# Antibody Fv design against a Ruania sulfurtransferase

The target was a rhodanese-related sulfurtransferase from Ruania.

Target sequence: MAVTTGTAWDVILSARPVAPEPGSTALSVRATYQQALYERALLVDLRAEQTRRDGAVHPDLAAVTVSPQELVSWLVNNPDTRPVVLLSEDGEQAREAAETLGELGLAQVSYAVGGFHAWLQAGLPARSAA

Starting Fv, numbered sequentially along each chain: VH: EVQLVESGGGLIQPGGSLRLSCVVSGFTLSDNNMSWIRQAPGKGLEWVSVILHTGIIHYADSVKGRFTISRDSSQNTLYLQMNSLRAEDTAVYYCARGYFYYDAWGQGTLVTVSS VL: DIQMTQSPSPLSASVGDRVTITCQASQDIENYLNWYQQKPGKAPKLLIHDAKRLEAGVPSRFSGSGSGTDFTFTISSLQPEDIATYYCQQSLDLPYTFGGGTKVEIK

Folding the sequences together gives this model.
Amino acid sequence: MAVTTGTAWDVILSARPVAPEPGSTALSVRATYQQALYERALLVDLRAEQTRRDGAVHPDLAAVTVSPQELVSWLVNNPDTRPVVLLSEDGEQAREAAETLGELGLAQVSYAVGGFHAWLQAGLPARSAA
Amino acid sequence: EVQLVESGGGLIQPGGSLRLSCVVSGFTLSDNNMSWIRQAPGKGLEWVSVILHTGIIHYADSVKGRFTISRDSSQNTLYLQMNSLRAEDTAVYYCARGYFYYDAWGQGTLVTVSS
Amino acid sequence: DIQMTQSPSPLSASVGDRVTITCQASQDIENYLNWYQQKPGKAPKLLIHDAKRLEAGVPSRFSGSGSGTDFTFTISSLQPEDIATYYCQQSLDLPYTFGGGTKVEIK
């Protein structure tokens, strides 16, 4: 969803360290894991309401849980210079969110292809559902 | 302290069966991906099978249909059931923790398939 | 299957020498390459994963570099306890395959 031009969002987004040519990048779950493990990216789990039920990536990855509805305001209120990688259940919601953020000029936003489902299929470290 | 201890190797005729065991300690078996890797005498390393923490299983083509990996979490034991053994299955069999890379290994158990 | 070719093999060097082993993949494997040390009669030991990440407790004289198809493993100053066979291993695609090994000897 595009935001209104010339608004507070334009000012707030320009205050973040962003590249001049923003875009979104599809990452495999394994590449996502490496980026988070080596602290090269901030992993954002869009499944906030489902984390306990469906399980989560391993806590050592320091992922944050943010609902899709709160994602833009959360990023504004929690500035970070690292690229952001979005995680959803099957990758579709994360892809849409990454595209929306890319349209807003927030560079270095990527999404994990196949989401948490693919994460489990690959045997990547996870916390079981409670 | 992380330990992996294999057992169950021995001398067997072609077509025979063996079950290898790997008792682990220092970590929870079912929270980890676990693999079998083998090494023929004087040769390099060959991946055989993995069971992922989710229960998903993969096999090398050379053993698919003949070997079965399994685990018993209550006994912290990984198994490899080997059926229809062939001379080319002769190797030291290692159990190892991991899937993409193997960060803990047992000392191995020797399987010799010979008539 | 992805084929892994190691060179040299074997390798003889003196204590204190810089030792370099190369590993070449038959296709681009990104950074999904690991290095193991195997001493005679022992199980392999993981030294390096993801091309350059040193395992905990591994001496800093060991290092790895490279990406794509060409990878290098280096011992900056060879010690007597480094006599072993070294293996590379790719983990991009199943079956995960190992190189043929490089036996390092002290001359």

All structures and outcomes were computed predictions, and none was tested by experiment.

1. The first candidate changed heavy-chain Tyr102 to Leu, at a CDR-H3 position with no steady target contact. Predicted binding was much weaker than for the starting design, which remained the incumbent. No reliable complex emerged, and the contacts did not explain why.

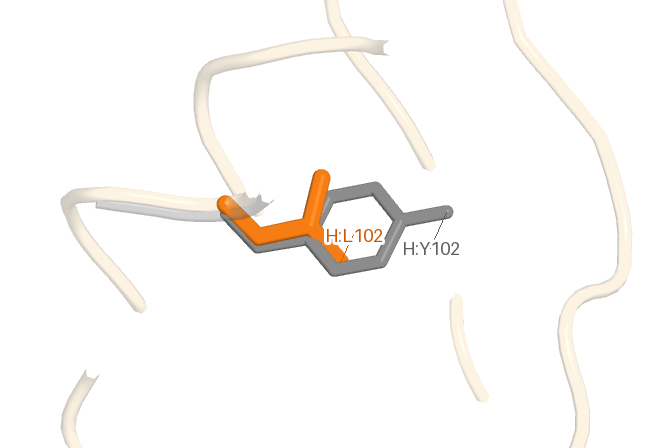
Heavy-chain Tyr102 to Leu is overlaid on the incumbent's pose, old side chain gray and new orange, with no target residue (blue in other close-ups) near enough to draw. These views use one predicted model apiece and draw its polar contacts as dashes; the discussion ignores those that don't recur across predictions.

2. Heavy-chain Phe100, which packed against target Arg30 and Leu124 from CDR-H3, was changed to Gly. The modelled interface deteriorated sharply. The Fv could not be placed with confidence, probably because glycine left nothing to fill the space between those side chains.

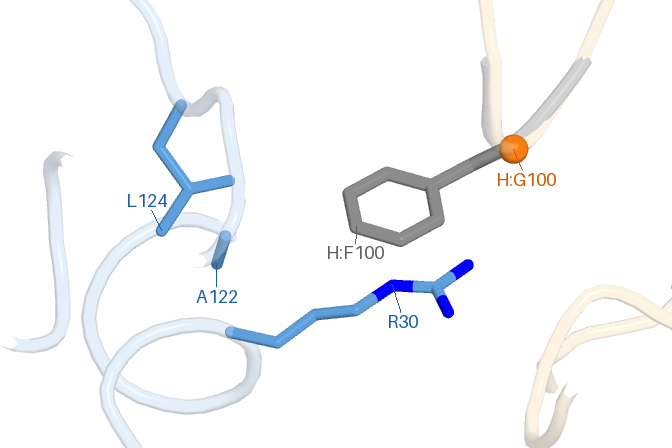
Heavy-chain Phe100 to Gly is overlaid beside target Arg30, Ala122 and Leu124.

3. Light-chain Asp50 to Phe replaced a CDR-L2 residue that hydrogen-bonded to target Gln34 and Tyr38 and rested against the latter. The candidate scored far below the incumbent and had no dependable pose. A phenyl ring cannot make the carboxylate's hydrogen bonds, and its bulk may have crowded this polar site.

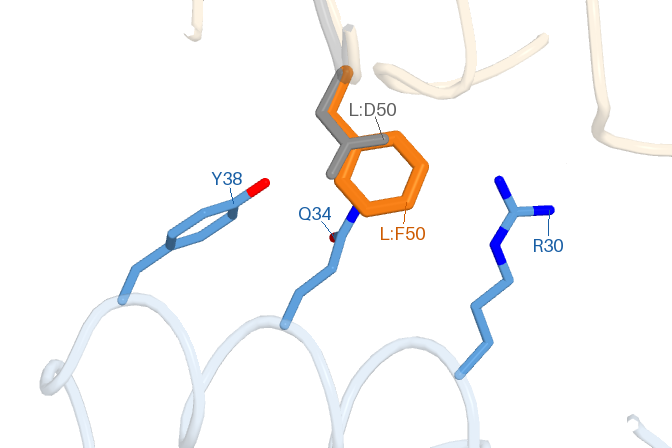
Light-chain Asp50 to Phe is overlaid beside target Arg30, Gln34 and Tyr38.

4. Heavy-chain Phe100 to His exchanged the ring lying against target Arg30 and Leu124. Predicted binding was greatly reduced, and the binding geometry became uncertain. Taken with the glycine result, this suggested a need for a large nonpolar surface, which the smaller, more polar imidazole lacks.

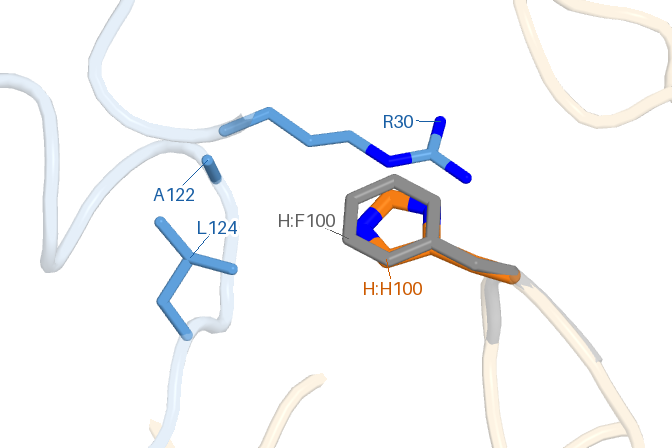
Heavy-chain Phe100 to His is overlaid beside target Arg30, Ala122 and Leu124.

5. In CDR-H1, heavy-chain Asn33, hydrogen-bonded to the backbone of target Gly123, was changed to Ser. The modelled interaction got much weaker, with no well-defined complex. Serine is also polar, but was probably too short to reach that backbone.

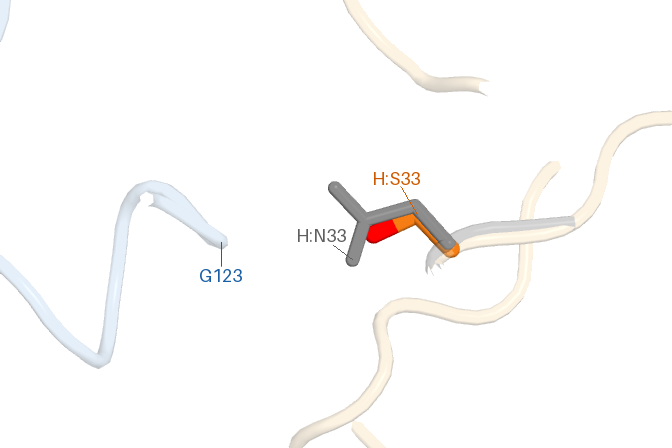
Heavy-chain Asn33 to Ser is overlaid beside target Gly123.

6. This candidate combined heavy-chain Ile56 to Leu, heavy-chain Tyr99 to Arg and light-chain Arg53 to Lys. The old residues had, respectively, packed against target Gln121, grazed target Ala122 and leaned on target Tyr38. It scored far below the incumbent. No trustworthy pose remained, and the loss could not be assigned to any one substitution.

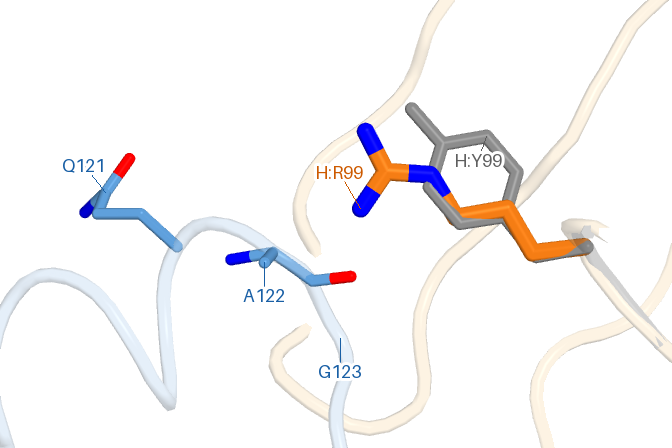
Heavy-chain Tyr99 to Arg is overlaid beside target Gln121, Ala122 and Gly123.

7. Light-chain Ser91 to Gln altered a CDR-L3 residue that hydrogen-bonded to target Arg30 through both backbone and side chain. Predicted binding was far weaker, and the Fv had no settled position. The longer side chain may not have fitted so close to the arginine.

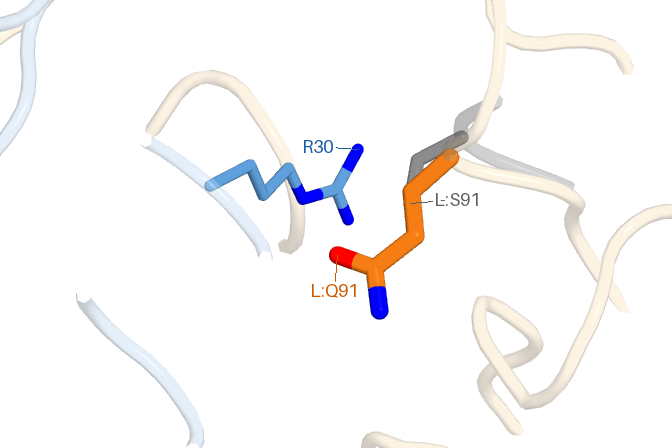
Light-chain Ser91 to Gln is overlaid beside target Arg30.

8. Light-chain Tyr32, which lay against target Arg30 and Gln34 from CDR-L1, was changed to Arg. The modelled interface deteriorated severely, leaving no reliable contacts to read. The likely causes were the loss of a flat packing surface and a new positive charge beside target Arg30.

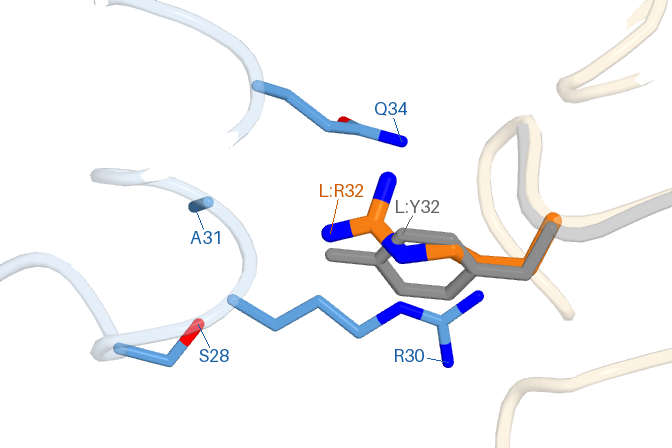
Light-chain Tyr32 to Arg is overlaid beside target Ser28, Arg30, Ala31 and Gln34.

9. Heavy-chain Tyr99 to Phe removed the hydroxyl from a CDR-H3 residue that only brushed target Ala122. Predicted binding was sharply reduced, and the pose was uncertain. So faint a contact did not account for so large an effect.

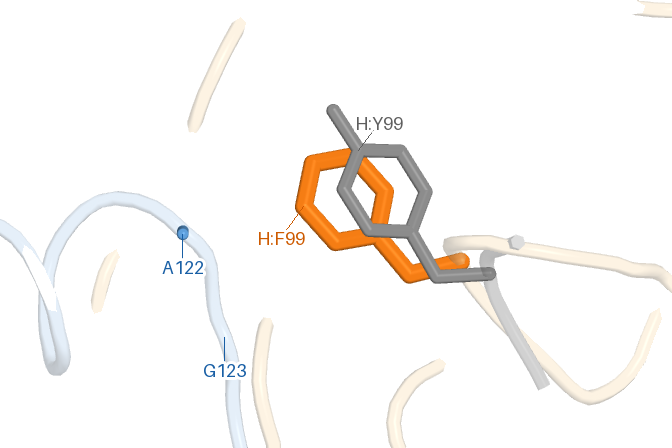
Heavy-chain Tyr99 to Phe is shown with target Ala122 and Gly123.

10. Heavy-chain Leu52 to Ile came with light-chain Asp50 to His and Ser91 to Asn. The leucine had packed against target Gly123, the aspartate had hydrogen-bonded to target Gln34 and Tyr38, and the serine to target Arg30. The modelled interaction got far weaker, with no convincing placement. Altered branching or disrupted hydrogen bonds could have been responsible, but the effects were not separable.

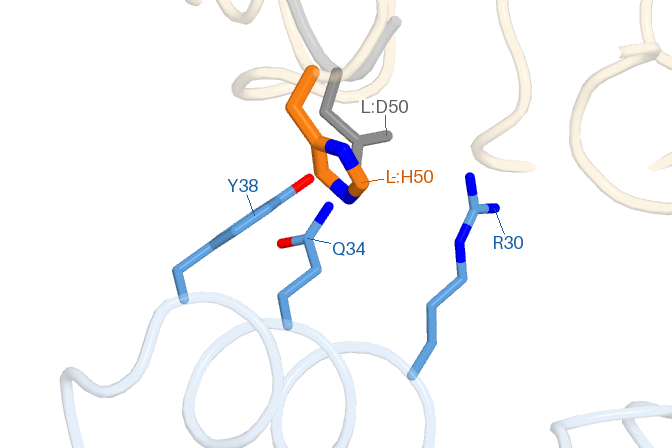
Light-chain Asp50 to His is overlaid beside target Arg30, Gln34 and Tyr38.

11. Light-chain Leu94 to Tyr changed a CDR-L3 position with no steady target contact. The candidate scored above the starting design and became the incumbent. The tyrosine made no consistent contact either, but heavy-chain His53, Tyr99 and Phe100 gained packing against target Leu124, Pro125 and Tyr33, respectively. The benefit was presumably indirect, perhaps a shift in how the loops sat together.

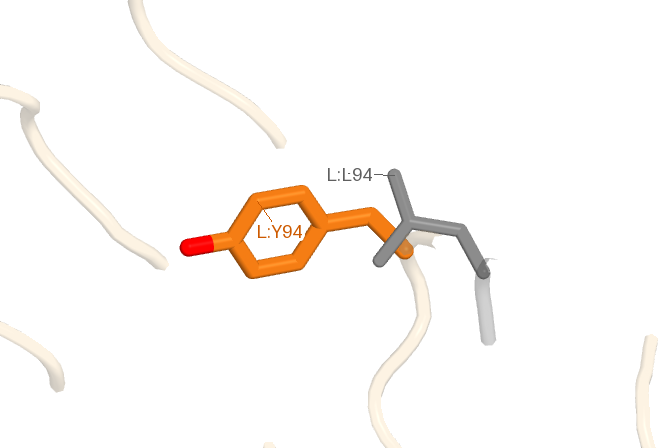
Light-chain Leu94 to Tyr is shown with no target residue near enough to draw.

12. Heavy-chain Thr54 to Tyr and Tyr99 to Gln were combined with light-chain Asn31 to Gln. The heavy-chain residues had touched target Leu120 and Pro125, respectively, and the asparagine had hydrogen-bonded to target Gln34. Predicted binding was weaker than the incumbent's. Heavy-chain Tyr54 packed against target Leu120, Ala126 and Ser128 and hydrogen-bonded to that serine's backbone. Heavy-chain Gln99 traded the proline contact for a hydrogen bond to the backbone of target Ala122, while light-chain Gln31 kept its partner. Elsewhere, the recently gained packing on target Leu124 and Tyr33 disappeared, as did the hydrogen bond from light-chain Asp50 to target Tyr38. The losses apparently outweighed the gains, though no substitution could be singled out.

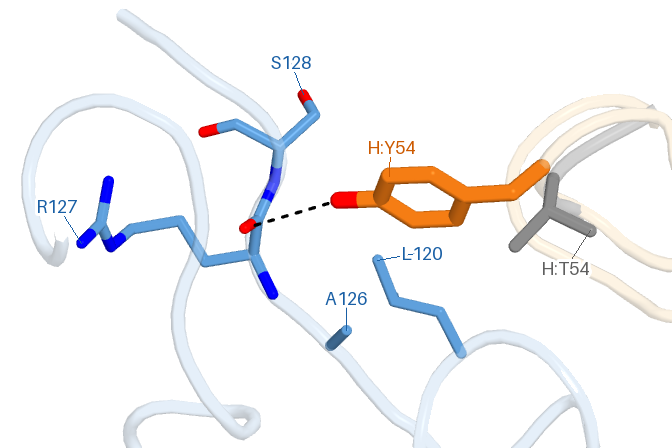
Heavy-chain Thr54 to Tyr is shown with target Leu120, Ala126, Arg127 and Ser128.

13. Heavy-chain Phe100 to Tyr accompanied light-chain Asp50 to Pro and Ser91 to Gly. In the incumbent, these residues met target Arg30 through packing, a salt bridge and hydrogen bonds, respectively. The phenylalanine also touched target Tyr33 and Leu124, and the aspartate target Tyr38. The modelled interface deteriorated greatly, and no credible pose was found. Stripping polar partners from the arginine was a plausible but unisolated cause.

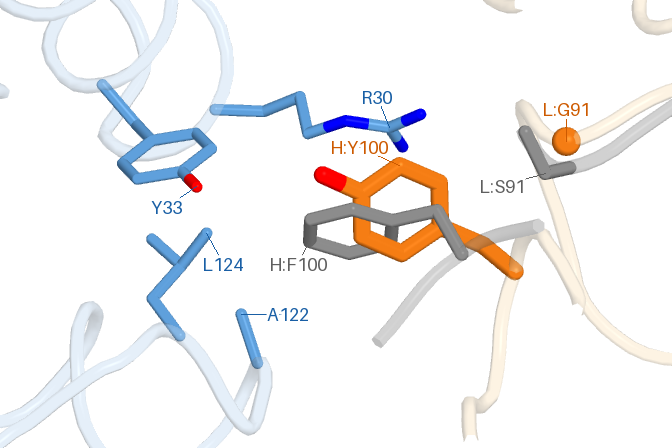
Heavy-chain Phe100 to Tyr and light-chain Ser91 to Gly are overlaid beside target Arg30, Tyr33, Ala122 and Leu124.

14. Heavy-chain Tyr102 to Leu was combined with light-chain Ser91 to Asp and Tyr96 to Trp. Only the serine had steadily contacted the target, hydrogen-bonding to its Arg30. Predicted binding was improved, and this candidate became the incumbent. Light-chain Asp91 kept the backbone hydrogen bond and formed a salt bridge with that arginine, while the leucine and tryptophan made no stable target contact. Heavy-chain His53 and Phe100 and light-chain His49 lost packing on target Leu124, Tyr33 and Tyr38, respectively. Charge pairing by a short side chain was a likely contributor, but was never tested alone. The contacts did not reveal why heavy-chain Leu102, so costly in candidate 1, was tolerated here.

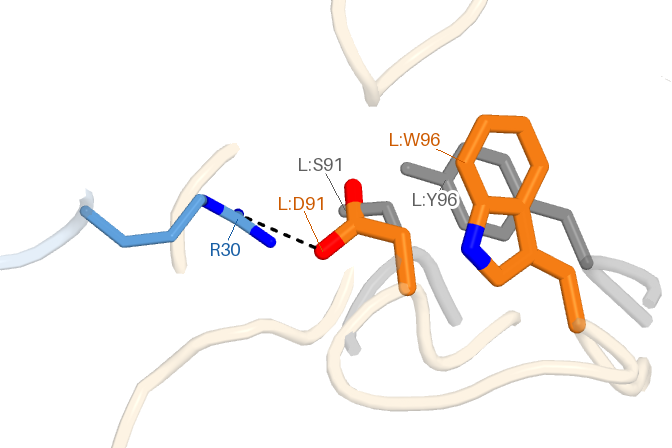
Light-chain Ser91 to Asp and Tyr96 to Trp are shown with target Arg30.

15. Heavy-chain Tyr99, resting against target Pro125, was changed to Glu. The modelled interaction got weaker. The glutamate still touched the proline, and light-chain Asp50 regained packing on target Tyr38, so the contacts offered no clear explanation. A carboxylate may have been costly to desolvate beside the nonpolar proline ring.

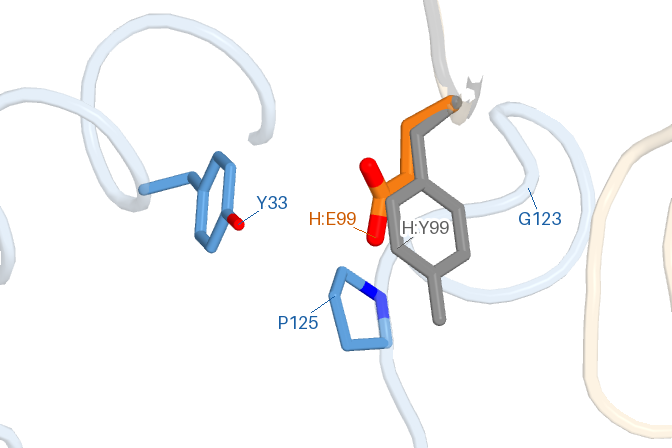
Heavy-chain Tyr99 to Glu is shown with target Tyr33, Gly123 and Pro125.

16. This candidate changed light-chain Asn31 to Gln, Asp50 to Ile and Asp91 to Trp. The first two had hydrogen-bonded to target Gln34, the second also to target Tyr38, and the third had paired with target Arg30. It scored far below the incumbent and lacked a reliable pose. Replacing both carboxylates with bulkier hydrophobic groups probably broke the polar network, although individual effects were unresolved.

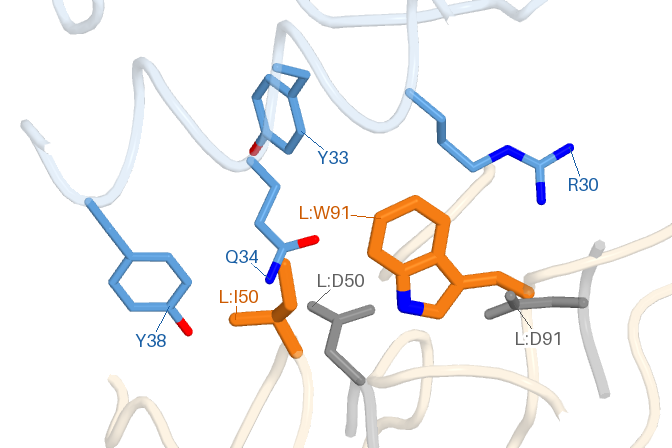
Light-chain Asp50 to Ile and Asp91 to Trp are overlaid beside target Arg30, Tyr33, Gln34 and Tyr38.

The best design was candidate 14, which carried heavy-chain Tyr102 to Leu and light-chain Ser91 to Asp, Leu94 to Tyr and Tyr96 to Trp. Its predicted binding was far stronger than the starting design's, and its interface was modelled with confidence.

Final sequence: VH: EVQLVESGGGLIQPGGSLRLSCVVSGFTLSDNNMSWIRQAPGKGLEWVSVILHTGIIHYADSVKGRFTISRDSSQNTLYLQMNSLRAEDTAVYYCARGYFYLDAWGQGTLVTVSS VL: DIQMTQSPSPLSASVGDRVTITCQASQDIENYLNWYQQKPGKAPKLLIHDAKRLEAGVPSRFSGSGSGTDFTFTISSLQPEDIATYYCQQDLDYPWTFGGGTKVEIK

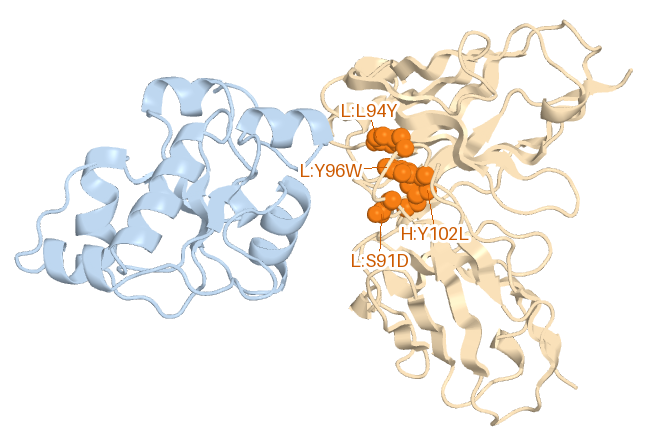
The whole final complex is shown with the target pale blue, the Fv pale orange and the side chains that differ from the start as orange spheres.

The predictions favored surrounding target Arg30 with aromatic rings, from heavy-chain Phe100 and light-chain Tyr32, and a short polar partner at light-chain position 91, which was Asp in the best design. Nearby, light-chain Asn31 and Asp50 hydrogen-bonded to target Gln34, and the aspartate also to target Tyr38. Light-chain Arg53 lay against that tyrosine and formed a salt bridge with target Glu39.

From target Leu120 to Pro125, the favored arrangement had heavy-chain Asn33 and His53 hydrogen-bonding to the exposed backbone, with packing from heavy-chain Leu52, Thr54, Ile56, Tyr99 and Phe100. Light-chain Tyr94 was also preferred, despite having no steady target contact.

The single substitutions argued against Gly or His at heavy-chain position 100, Ser at heavy-chain 33, Phe or Glu at heavy-chain 99, Arg at light-chain 32, Phe at light-chain 50 and Gln at light-chain 91. Every candidate that replaced heavy-chain Tyr99, heavy-chain Phe100 or light-chain Asp50 had weaker predicted binding.